The target was a bacterial STAS domain-containing protein, and the binder a nanobody of 124 residues. The site lay along an exposed β-strand near the target's N-terminus, taking in the loop that follows it and the helical surface alongside.

Target sequence: MQQGEAGRLQVVGDLSFQTVPQVWADSEAVFQKVPQLEIDLRDVSRSDSAGLALLVEWMRQARRAGKVIRFYNIPRQMLAIARVSSLDQILPLARD

Starting nanobody: AVQLQASGGGFVQPGGSLRLSCAASGFTFSSNDMGWFRQAPGKEREFVSYISSNGDTTYYADSVKGRFTISRDNSKNTVYLQMNSLRAEDTATYYCAKSISSGRLFLINDDAYWGQGTQVTVSS

Backbone model:
């Protein structure tokens, strides 16, 4: 990975209350080493409000650190949850 | 250094089967989740399958569910992908990948976490 290049993380499987703490912990090392972060959600198979809270917390951490974060390919189920809470207008959802 | 060597690819007719293997070294294999990804010419690399470090949890992309089976043998530091009922759209280079730490995250633009691929071609 070249210096200054965004880190592209693929998230796989269950992103919910049971898994979010570990996913958060695993992301810290990458978050610290890159100036921007791209999160690919295409292969998230199941999510809930904890999964959305993780996205919000990643966004908040990036703003505090002066880093850019973008979320790609959000599954329809996650997007529906985000829309109910008006998070779809706040989260940095990116186009391919 | 992490080394991942995928093998077992080849040419096969539609409806056929292949078994891919990935030999791993340079890290503690039994403590890491593993995955298979694939890339067709001109397309982005896509997720195929995932298996947890102890083998108890697996996930599959919708396009391969019911046809592909991921497994691992921690005594041989090897992850496998059994591919059945192959279709033309399964044609791609298949890569095995090590997860970041012990989680469900793959850093897909850092070659340190990826192996050499093996070509699978499905054509009549």
């Amino acid at each position: 990975m070249q210096q200054g290049e965004a880190g592209r993380l693929q998230v796989v499987g269950d992103l919910s209350f049971q898994t979010v703490p570990q996913v958060w912990a695993d992301s810290e090392a990458v978050f610290q080493k890159v100036p921007q972060l791209e999160i690919d959600l295409r292969d998230v198979s199941r999510s809930d409000s904890a999964g959305l809270a993780l996205l919000v917390e990643w966004m908040r951490q990036a703003r505090r650190a002066g880093k850019v974060i973008r979320f790609y390919n959000i599954p329809r189920q996650m997007l529906a949850i985000a829309r109910v809470s008006s998070l779809d207008q706040i989260l940095p959802l990116a186009r391919d | 250094a992490v080394q991942l060597q995928a093998s077992g690819g080849g040419f096969v007719q539609p409806g056929g089967s292949l078994r891919l293997s990935c030999a791993a070294s340079g890290f503690t294999f039994s403590s890491n989740d593993m995955g298979w990804f694939r890339q067709a010419p001109g397309k982005e690399r896509e997720f195929v399958s995932y298996i947890s470090s102890n083998g108890d949890t697996t996930y599959y992309a919708d396009s391969v569910k019911g046809r592909f089976t991921i497994s691992r043998d921690n005594s041989k530091n090897t992850v496998y992908l059994q591919m059945n009922s192959l279709r033309a759209e399964d044609t791609a280079t298949y890569y095995c990948a090590k997860s970041i730490s012990s989680g469900r995250l793959f850093l897909i633009n850092d070659d340190a976490y990826w192996g050499q691929g093996t070509q699978v071609t499905v054509s009549s």

Every structure and every effect on binding described here is a prediction, presumably a sensible one, and none was measured. Residues are numbered sequentially along each chain, not by an antibody scheme.

In the starting model, CDR3 ran alongside the target strand, with the backbones of binder R104, F106 and I108 hydrogen-bonded to those of target V12, Q10 and R8. Between them, binder L105 and L107 pointed into the groove between strand and helix. Binder S101 and G103 bonded to target D26, while framework F47 and CDR2 Y50 and Y59 gathered around target V12. Each step was made on the best design so far, called the parent.

After the first replacement, F106H, the binder showed a large loss in predicted affinity relative to the parent. The phenylalanine had covered target V12 while its backbone paired with target Q10, and with histidine there was no reliable model of the complex. A smaller, more polar ring was presumably a poor partner for the valine.

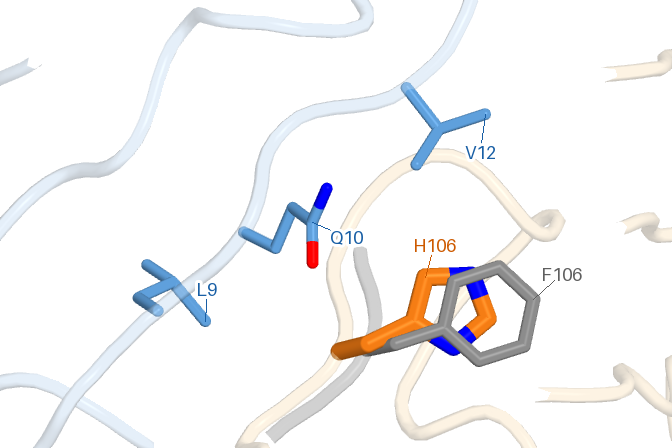
F106H beside target L9, Q10 and V12, with the old side chain in gray, the new one in orange and target residues in blue. Dashes in these pictures mark polar contacts in a single prediction; a bond that most other predictions lack is treated as absent in the text.

With R104N+L105F, predicted binding went up sharply. The arginine had lain across target V12, D14 and T19. Asparagine kept the main-chain pairing with V12 and added side-chain hydrogen bonds to the target backbone at V12 and D14, a job that suits a short amide. In the groove, binder F105 gave up target D26 and reached L9, Q10 and W58. Elsewhere, binder I100 met target V30, and binder F37 left target Q10. This step alone could not divide the credit, and both replacements went into the new parent.

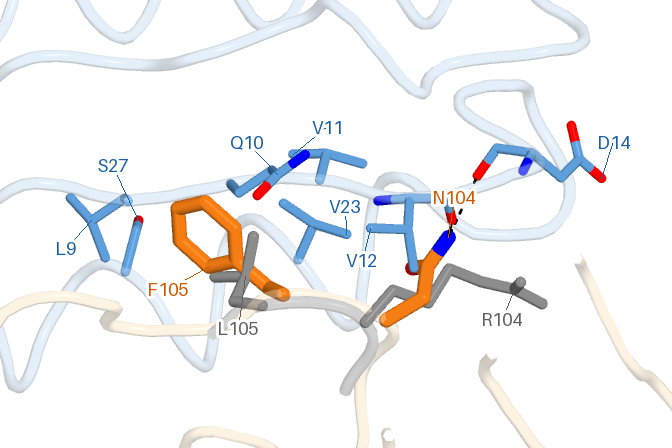
R104N+L105F among target L9, Q10, V11, V12, D14, V23 and S27.

Relative to that parent, D110E made the nanobody a far poorer predicted binder. The aspartate, late in CDR3, had rested against target M1. The glutamate instead made a main-chain hydrogen bond with target R8, while binder L107 lost target G7 and binder Y59 lost its packing against target D14. Since the charge was unchanged, the extra length may have altered how this end of the loop sat.

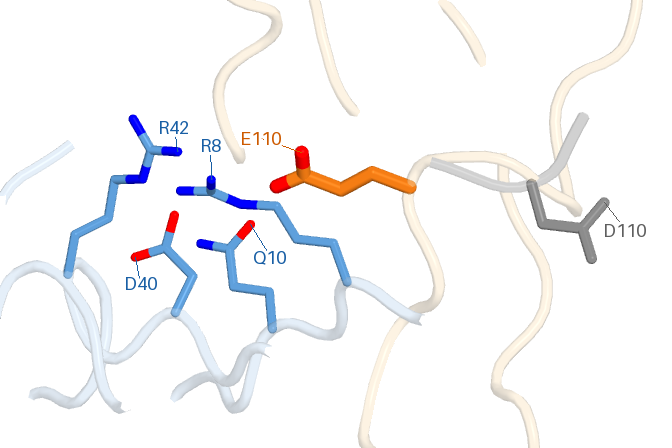
D110E near target R8, Q10, D40 and R42, with the old binder laid onto the new pose.

After D111L, the model indicated a loss in affinity. Binder D111 had only grazed target M1, and leucine found no lasting partner. Binder L107 also slipped off target G7, and binder D110 off target M1, so the cost was probably indirect, through the shape of the loop.

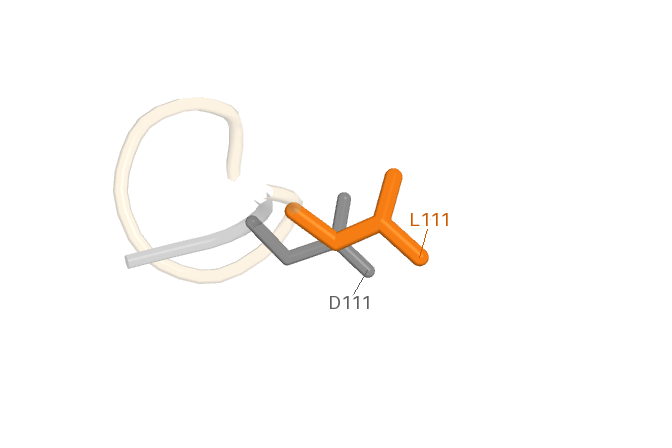
D111L, with no target residue near enough to be drawn.

For D110W, computed binding went down steeply. The indole made no stable contact to replace the aspartate's with target M1, and packing was lost between binder Y59 and target D14 and between binder F105 and target Q10. With both a longer acid and a bulky aromatic faring badly, the position seemed to prefer something short.

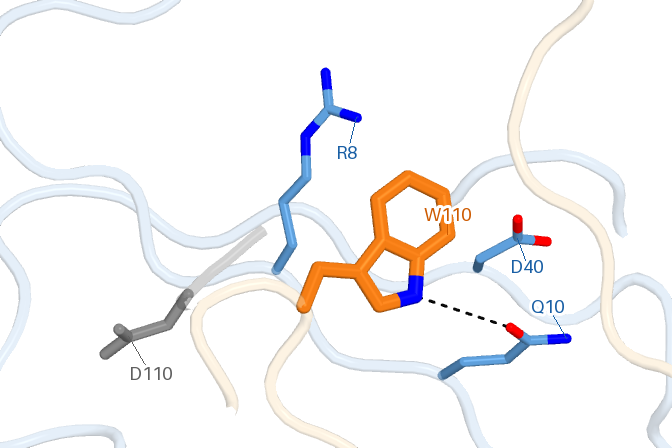
D110W near target R8, Q10 and D40, with the old binder superposed on the new pose.

Compared with the parent, N104T gave a much poorer binder in the prediction. Threonine preserved the hydrogen bonding to target V12, but lost the bond to the backbone of target D14 and the contact with T19. Its hydroxyl probably could not span the target loop as the longer amide had.

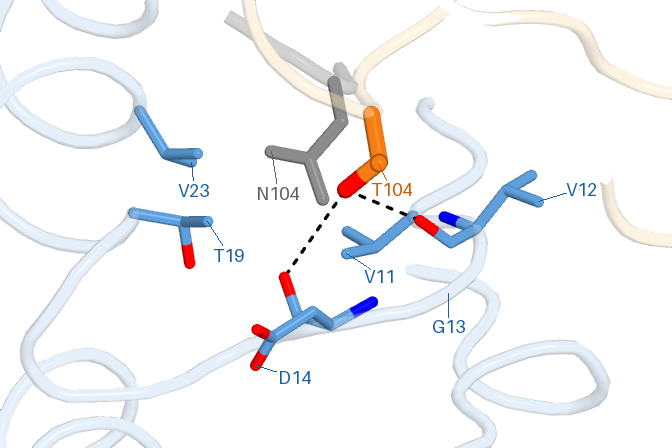
N104T against target V11, V12, G13, D14, T19 and V23.

After F105W, the binder was expected to lose affinity. Tryptophan reached further, to target V30, F31 and I39, while giving up Q10 and S27. Meanwhile binder N104 lost its bond to target D14, and binder I108 its packing on target R8. Fitting the larger ring into the groove apparently disturbed the strand on either side, and the parent remained R104N+L105F.

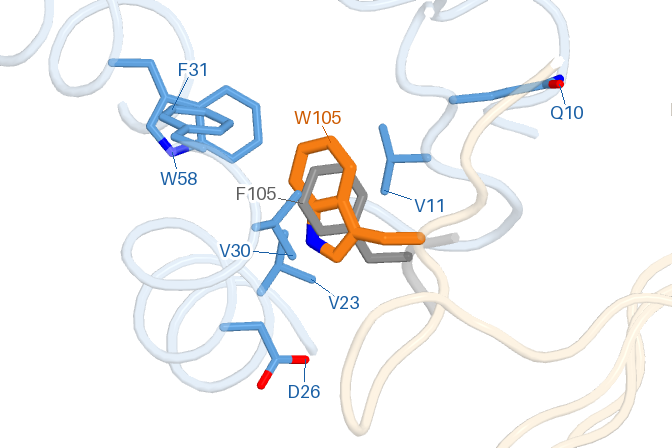
F105W among target Q10, V11, V23, D26, V30, F31 and W58.

With S102N+N109W+D110M, predicted binding fell a long way. Binder N109 had hydrogen-bonded to the target backbone at A6 and R8, whereas tryptophan lay against target L9, V30, V34 and L37 in a shifted pose. Binder M110 left target M1 to pair with R8, and binder residues 102 and 103 lost their backbone bonds to target D26. New hydrophobic contact seemingly did not repay the lost polar bonds, though no single replacement could be blamed.

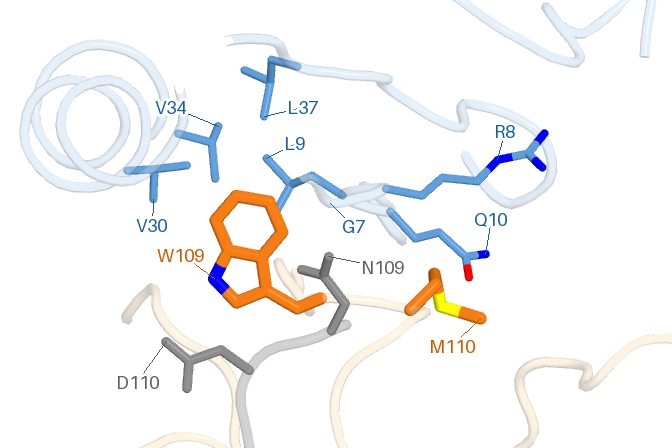
N109W and D110M with target G7, R8, L9, Q10, V30, V34 and L37.

Relative to the parent, Y59M+L107D made a roughly equivalent binder in the model. In CDR2, methionine kept target V12 but exchanged G13 and D14 for D43 and S45. Binder L107 had touched target M1, G7, L9 and V30, of which aspartate kept only L9. A charge beside a hydrophobic groove would ordinarily be costly, and the contacts did not explain why this pair was tolerated. Neither replacement was kept.

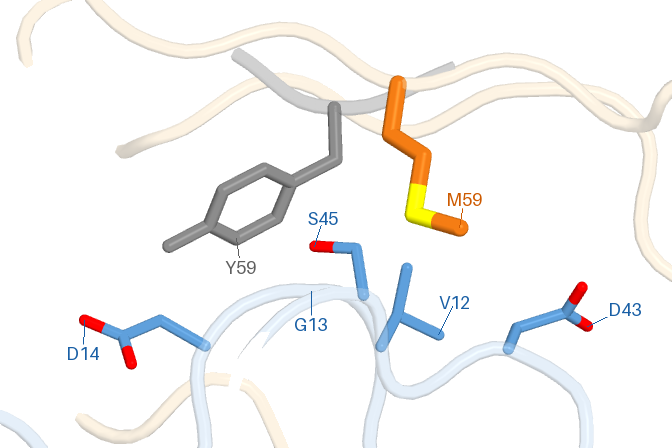
Y59M beside target V12, G13, D14, D43 and S45.

After F105L, the binder showed a predicted gain in affinity over the parent. The restored leucine lost target Q10 and W58, kept L9, V11, V23 and S27, and regained D26. The groove thus ranked leucine above phenylalanine and phenylalanine above tryptophan, suggesting that fit mattered more than bulk. This became the parent, and because it differed from the start only by R104N, the earlier gain could now be assigned to the asparagine.

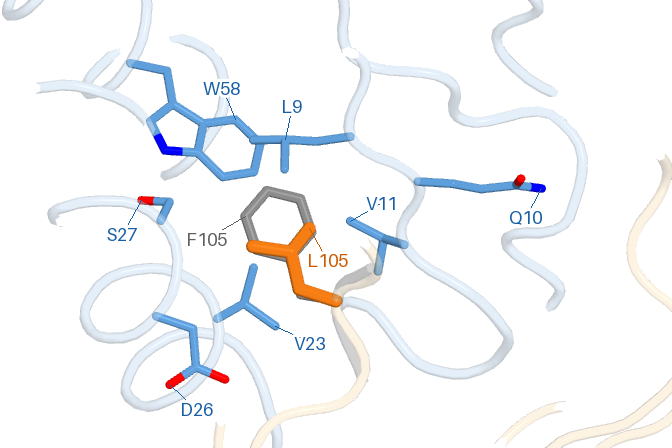
F105L among target L9, Q10, V11, V23, D26, S27 and W58.

For Y59S, computed binding stayed about where it was. The tyrosine had leaned on target G13 and D14, while serine merely brushed target G13 and S45. The ring at this edge of the interface seemed to contribute little, and the parent was retained.

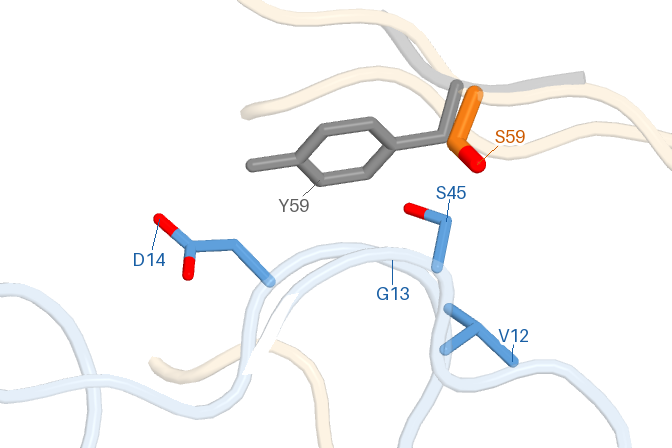
Y59S near target V12, G13, D14 and S45.

Against the parent, Y59L+L105V+F106E produced a far poorer predicted binder. No dependable pose emerged, so only the old contacts offered clues. Valine would reach less deeply than leucine toward target V11 and V23, and glutamate would put a charge where binder F106 had covered target V12. Given the tolerance already seen at binder position 59, the CDR3 replacements were the likelier causes.

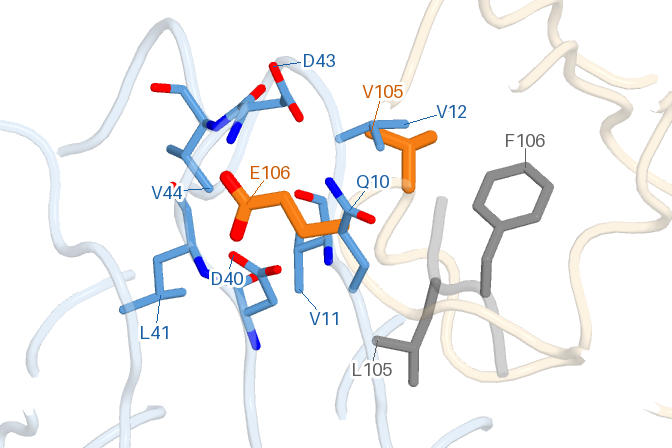
L105V and F106E laid onto the earlier design's pose, with target Q10, V11, V12, D40, L41, D43 and V44.

After N104A, the binder suffered a large loss in modelled affinity. Alanine still paired with target V12 through its main chain, but a methyl group could not bond to the target backbone at V12 and D14. Binder S102 also lost its bond to target D26. Arginine, threonine and alanine all lacked the bond to target D14, which pointed to it as an important part of asparagine's advantage.

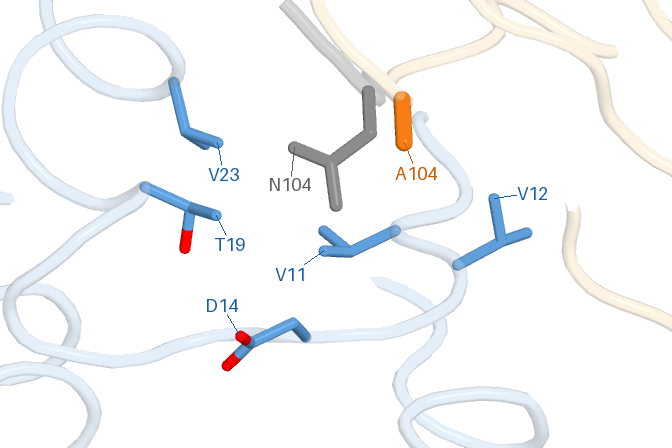
N104A beside target V11, V12, D14, T19 and V23.

With Y50N+I100R+L105H, predicted binding dropped heavily. Binder N50 still touched target V12, as the tyrosine had. Binder I100 had rested on target D26, whereas arginine brought a positive charge close to target K33. Histidine hydrogen-bonded to target D26 but placed a polar ring among L9, V11 and V23, and binder S102 lost its hold on target Q22 and D26. Charge repulsion and polar burial were both plausible costs, which this step could not separate.

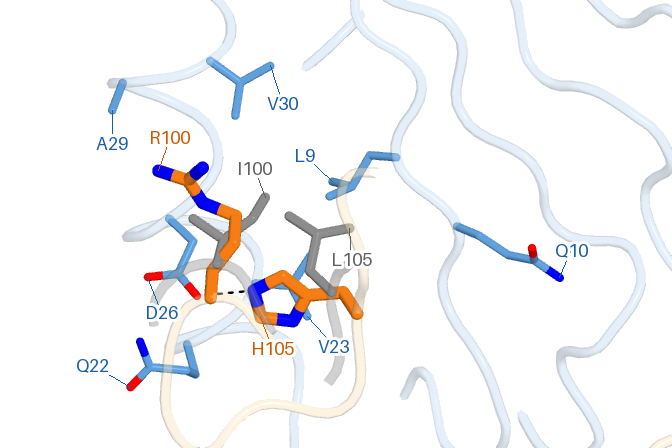
L105H and I100R with target L9, Q10, Q22, V23, D26, A29 and V30.

Relative to the parent, S101G made the nanobody a better predicted binder. Serine and glycine alike only skimmed target D26, and the one new feature, binder E44 approaching the like-charged target D96, was hardly favorable. The contacts therefore did not explain the gain, although glycine may have eased the turn leading into the paired strand. S101G joined R104N in the parent.

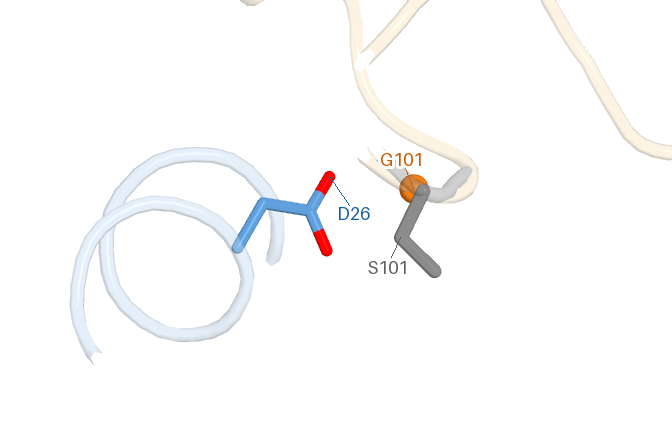
S101G next to target D26.

After G103K+N104Y+N109D, computed affinity was far below the parent's. The complex could no longer be modelled with confidence. In the parent, binder G103 had bonded to target D26, N104 to the target backbone at V12 and D14, and N109 to the target backbone at Q2, A6 and R8. Lysine may have strained the turn, tyrosine could hardly mimic a small amide, and aspartate lacks asparagine's side-chain donor, so any of them could have contributed.

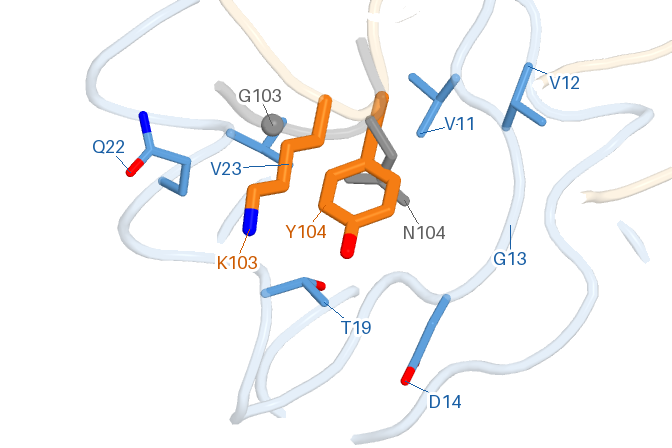
N104Y and G103K with target V11, V12, G13, D14, T19, Q22 and V23.

For Y50F+F106N+D111S, predicted binding went down greatly. Binder Y50 and F106 had both lain against target V12, binder D111 had scarcely met target M1, and the variant had no trustworthy pose. Removing the hydrophobic ring at 106 was the natural suspect after F106H, though it was not isolated here.

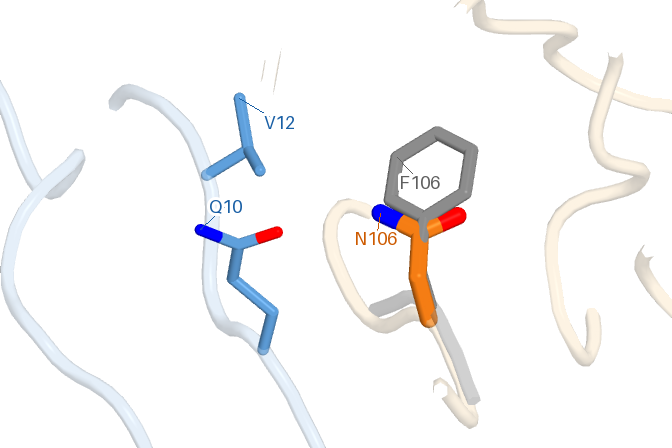
F106N beside target Q10 and V12.

Compared with the parent, D33G+I108L+A112S gave a better binder in the prediction. Leucine kept the isoleucine's backbone pairing and packing with target R8 and extended to target Q10. Binder positions 33, in CDR1, and 112, in CDR3, made no persistent target contact before or after, and binder E44 no longer sat near target D96. The leucine offered the most visible explanation, but the other replacements might have acted through loop conformation. All three were carried forward.

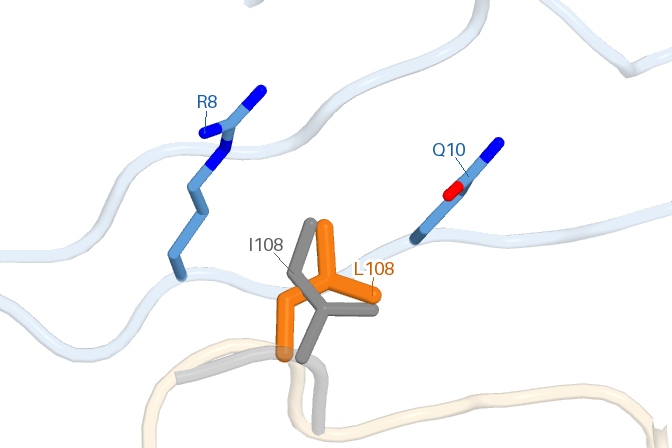
I108L against target R8 and Q10.

After F106Q+L107M+N109E, the binder showed a large predicted loss in affinity. The parent had used F106 to cover target V12, L107 to meet target L9 and V30, and N109 to bond to the target backbone at A6 and R8. The variant could not be placed reliably. Methionine was a mild change, so the polar glutamine and the loss of the amide donor at 109 seemed the more probable causes.

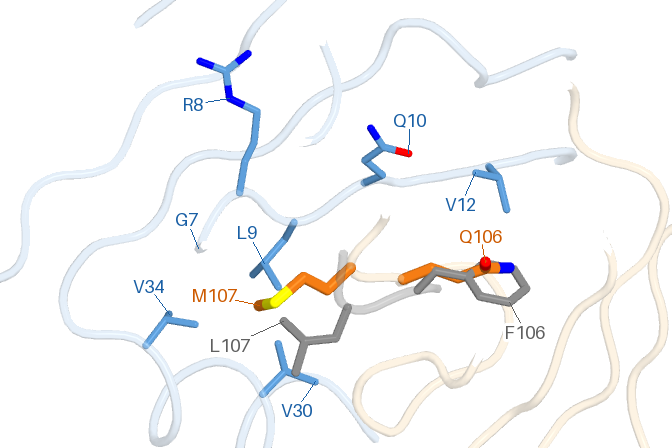
L107M and F106Q with target G7, R8, L9, Q10, V12, V30 and V34.

The best design of the series was D33G+S101G+R104N+I108L+A112S, which had a confidently modelled interface and ranked far above the start in predicted binding.

Final nanobody: AVQLQASGGGFVQPGGSLRLSCAASGFTFSSNGMGWFRQAPGKEREFVSYISSNGDTTYYADSVKGRFTISRDNSKNTVYLQMNSLRAEDTATYYCAKSIGSGNLFLLNDDSYWGQGTQVTVSS

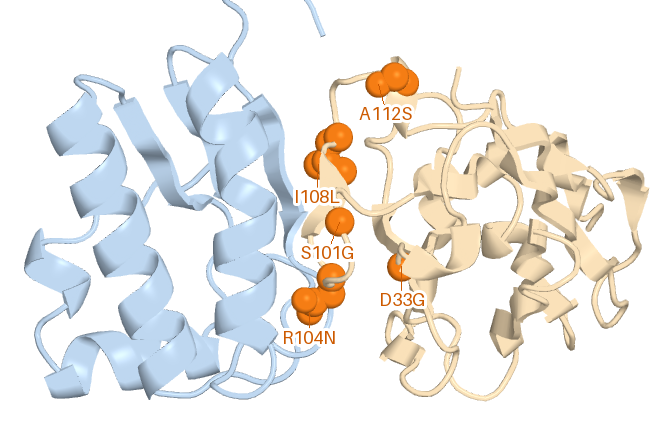
The whole final complex, with the target in pale blue, the binder in pale orange and side chains that differ from the start as orange spheres.

Overall, the predictions favored a CDR3 that paired with the target strand, binder positions 104, 106 and 108 facing target V12, Q10 and R8. The clearest preferences were asparagine at 104, bonding to the target backbone at V12 and D14, and phenylalanine at 106, covering target V12 together with binder F47 and Y50. At 105, leucine suited the groove better than larger aromatics. The best design also had glycines at 101 and 103 in the turn beside target D26, leucine at 108 and asparagine at 109, although of these only 101 was tested alone. Binder position 59 was permissive, and 107 accepted aspartate in one combination. The predictions argued against polar residues at 106, against lengthening or enlarging binder D110, against leucine at 111, and against added bulk that gained contact at the expense of the hydrogen bonds holding CDR3 to the target.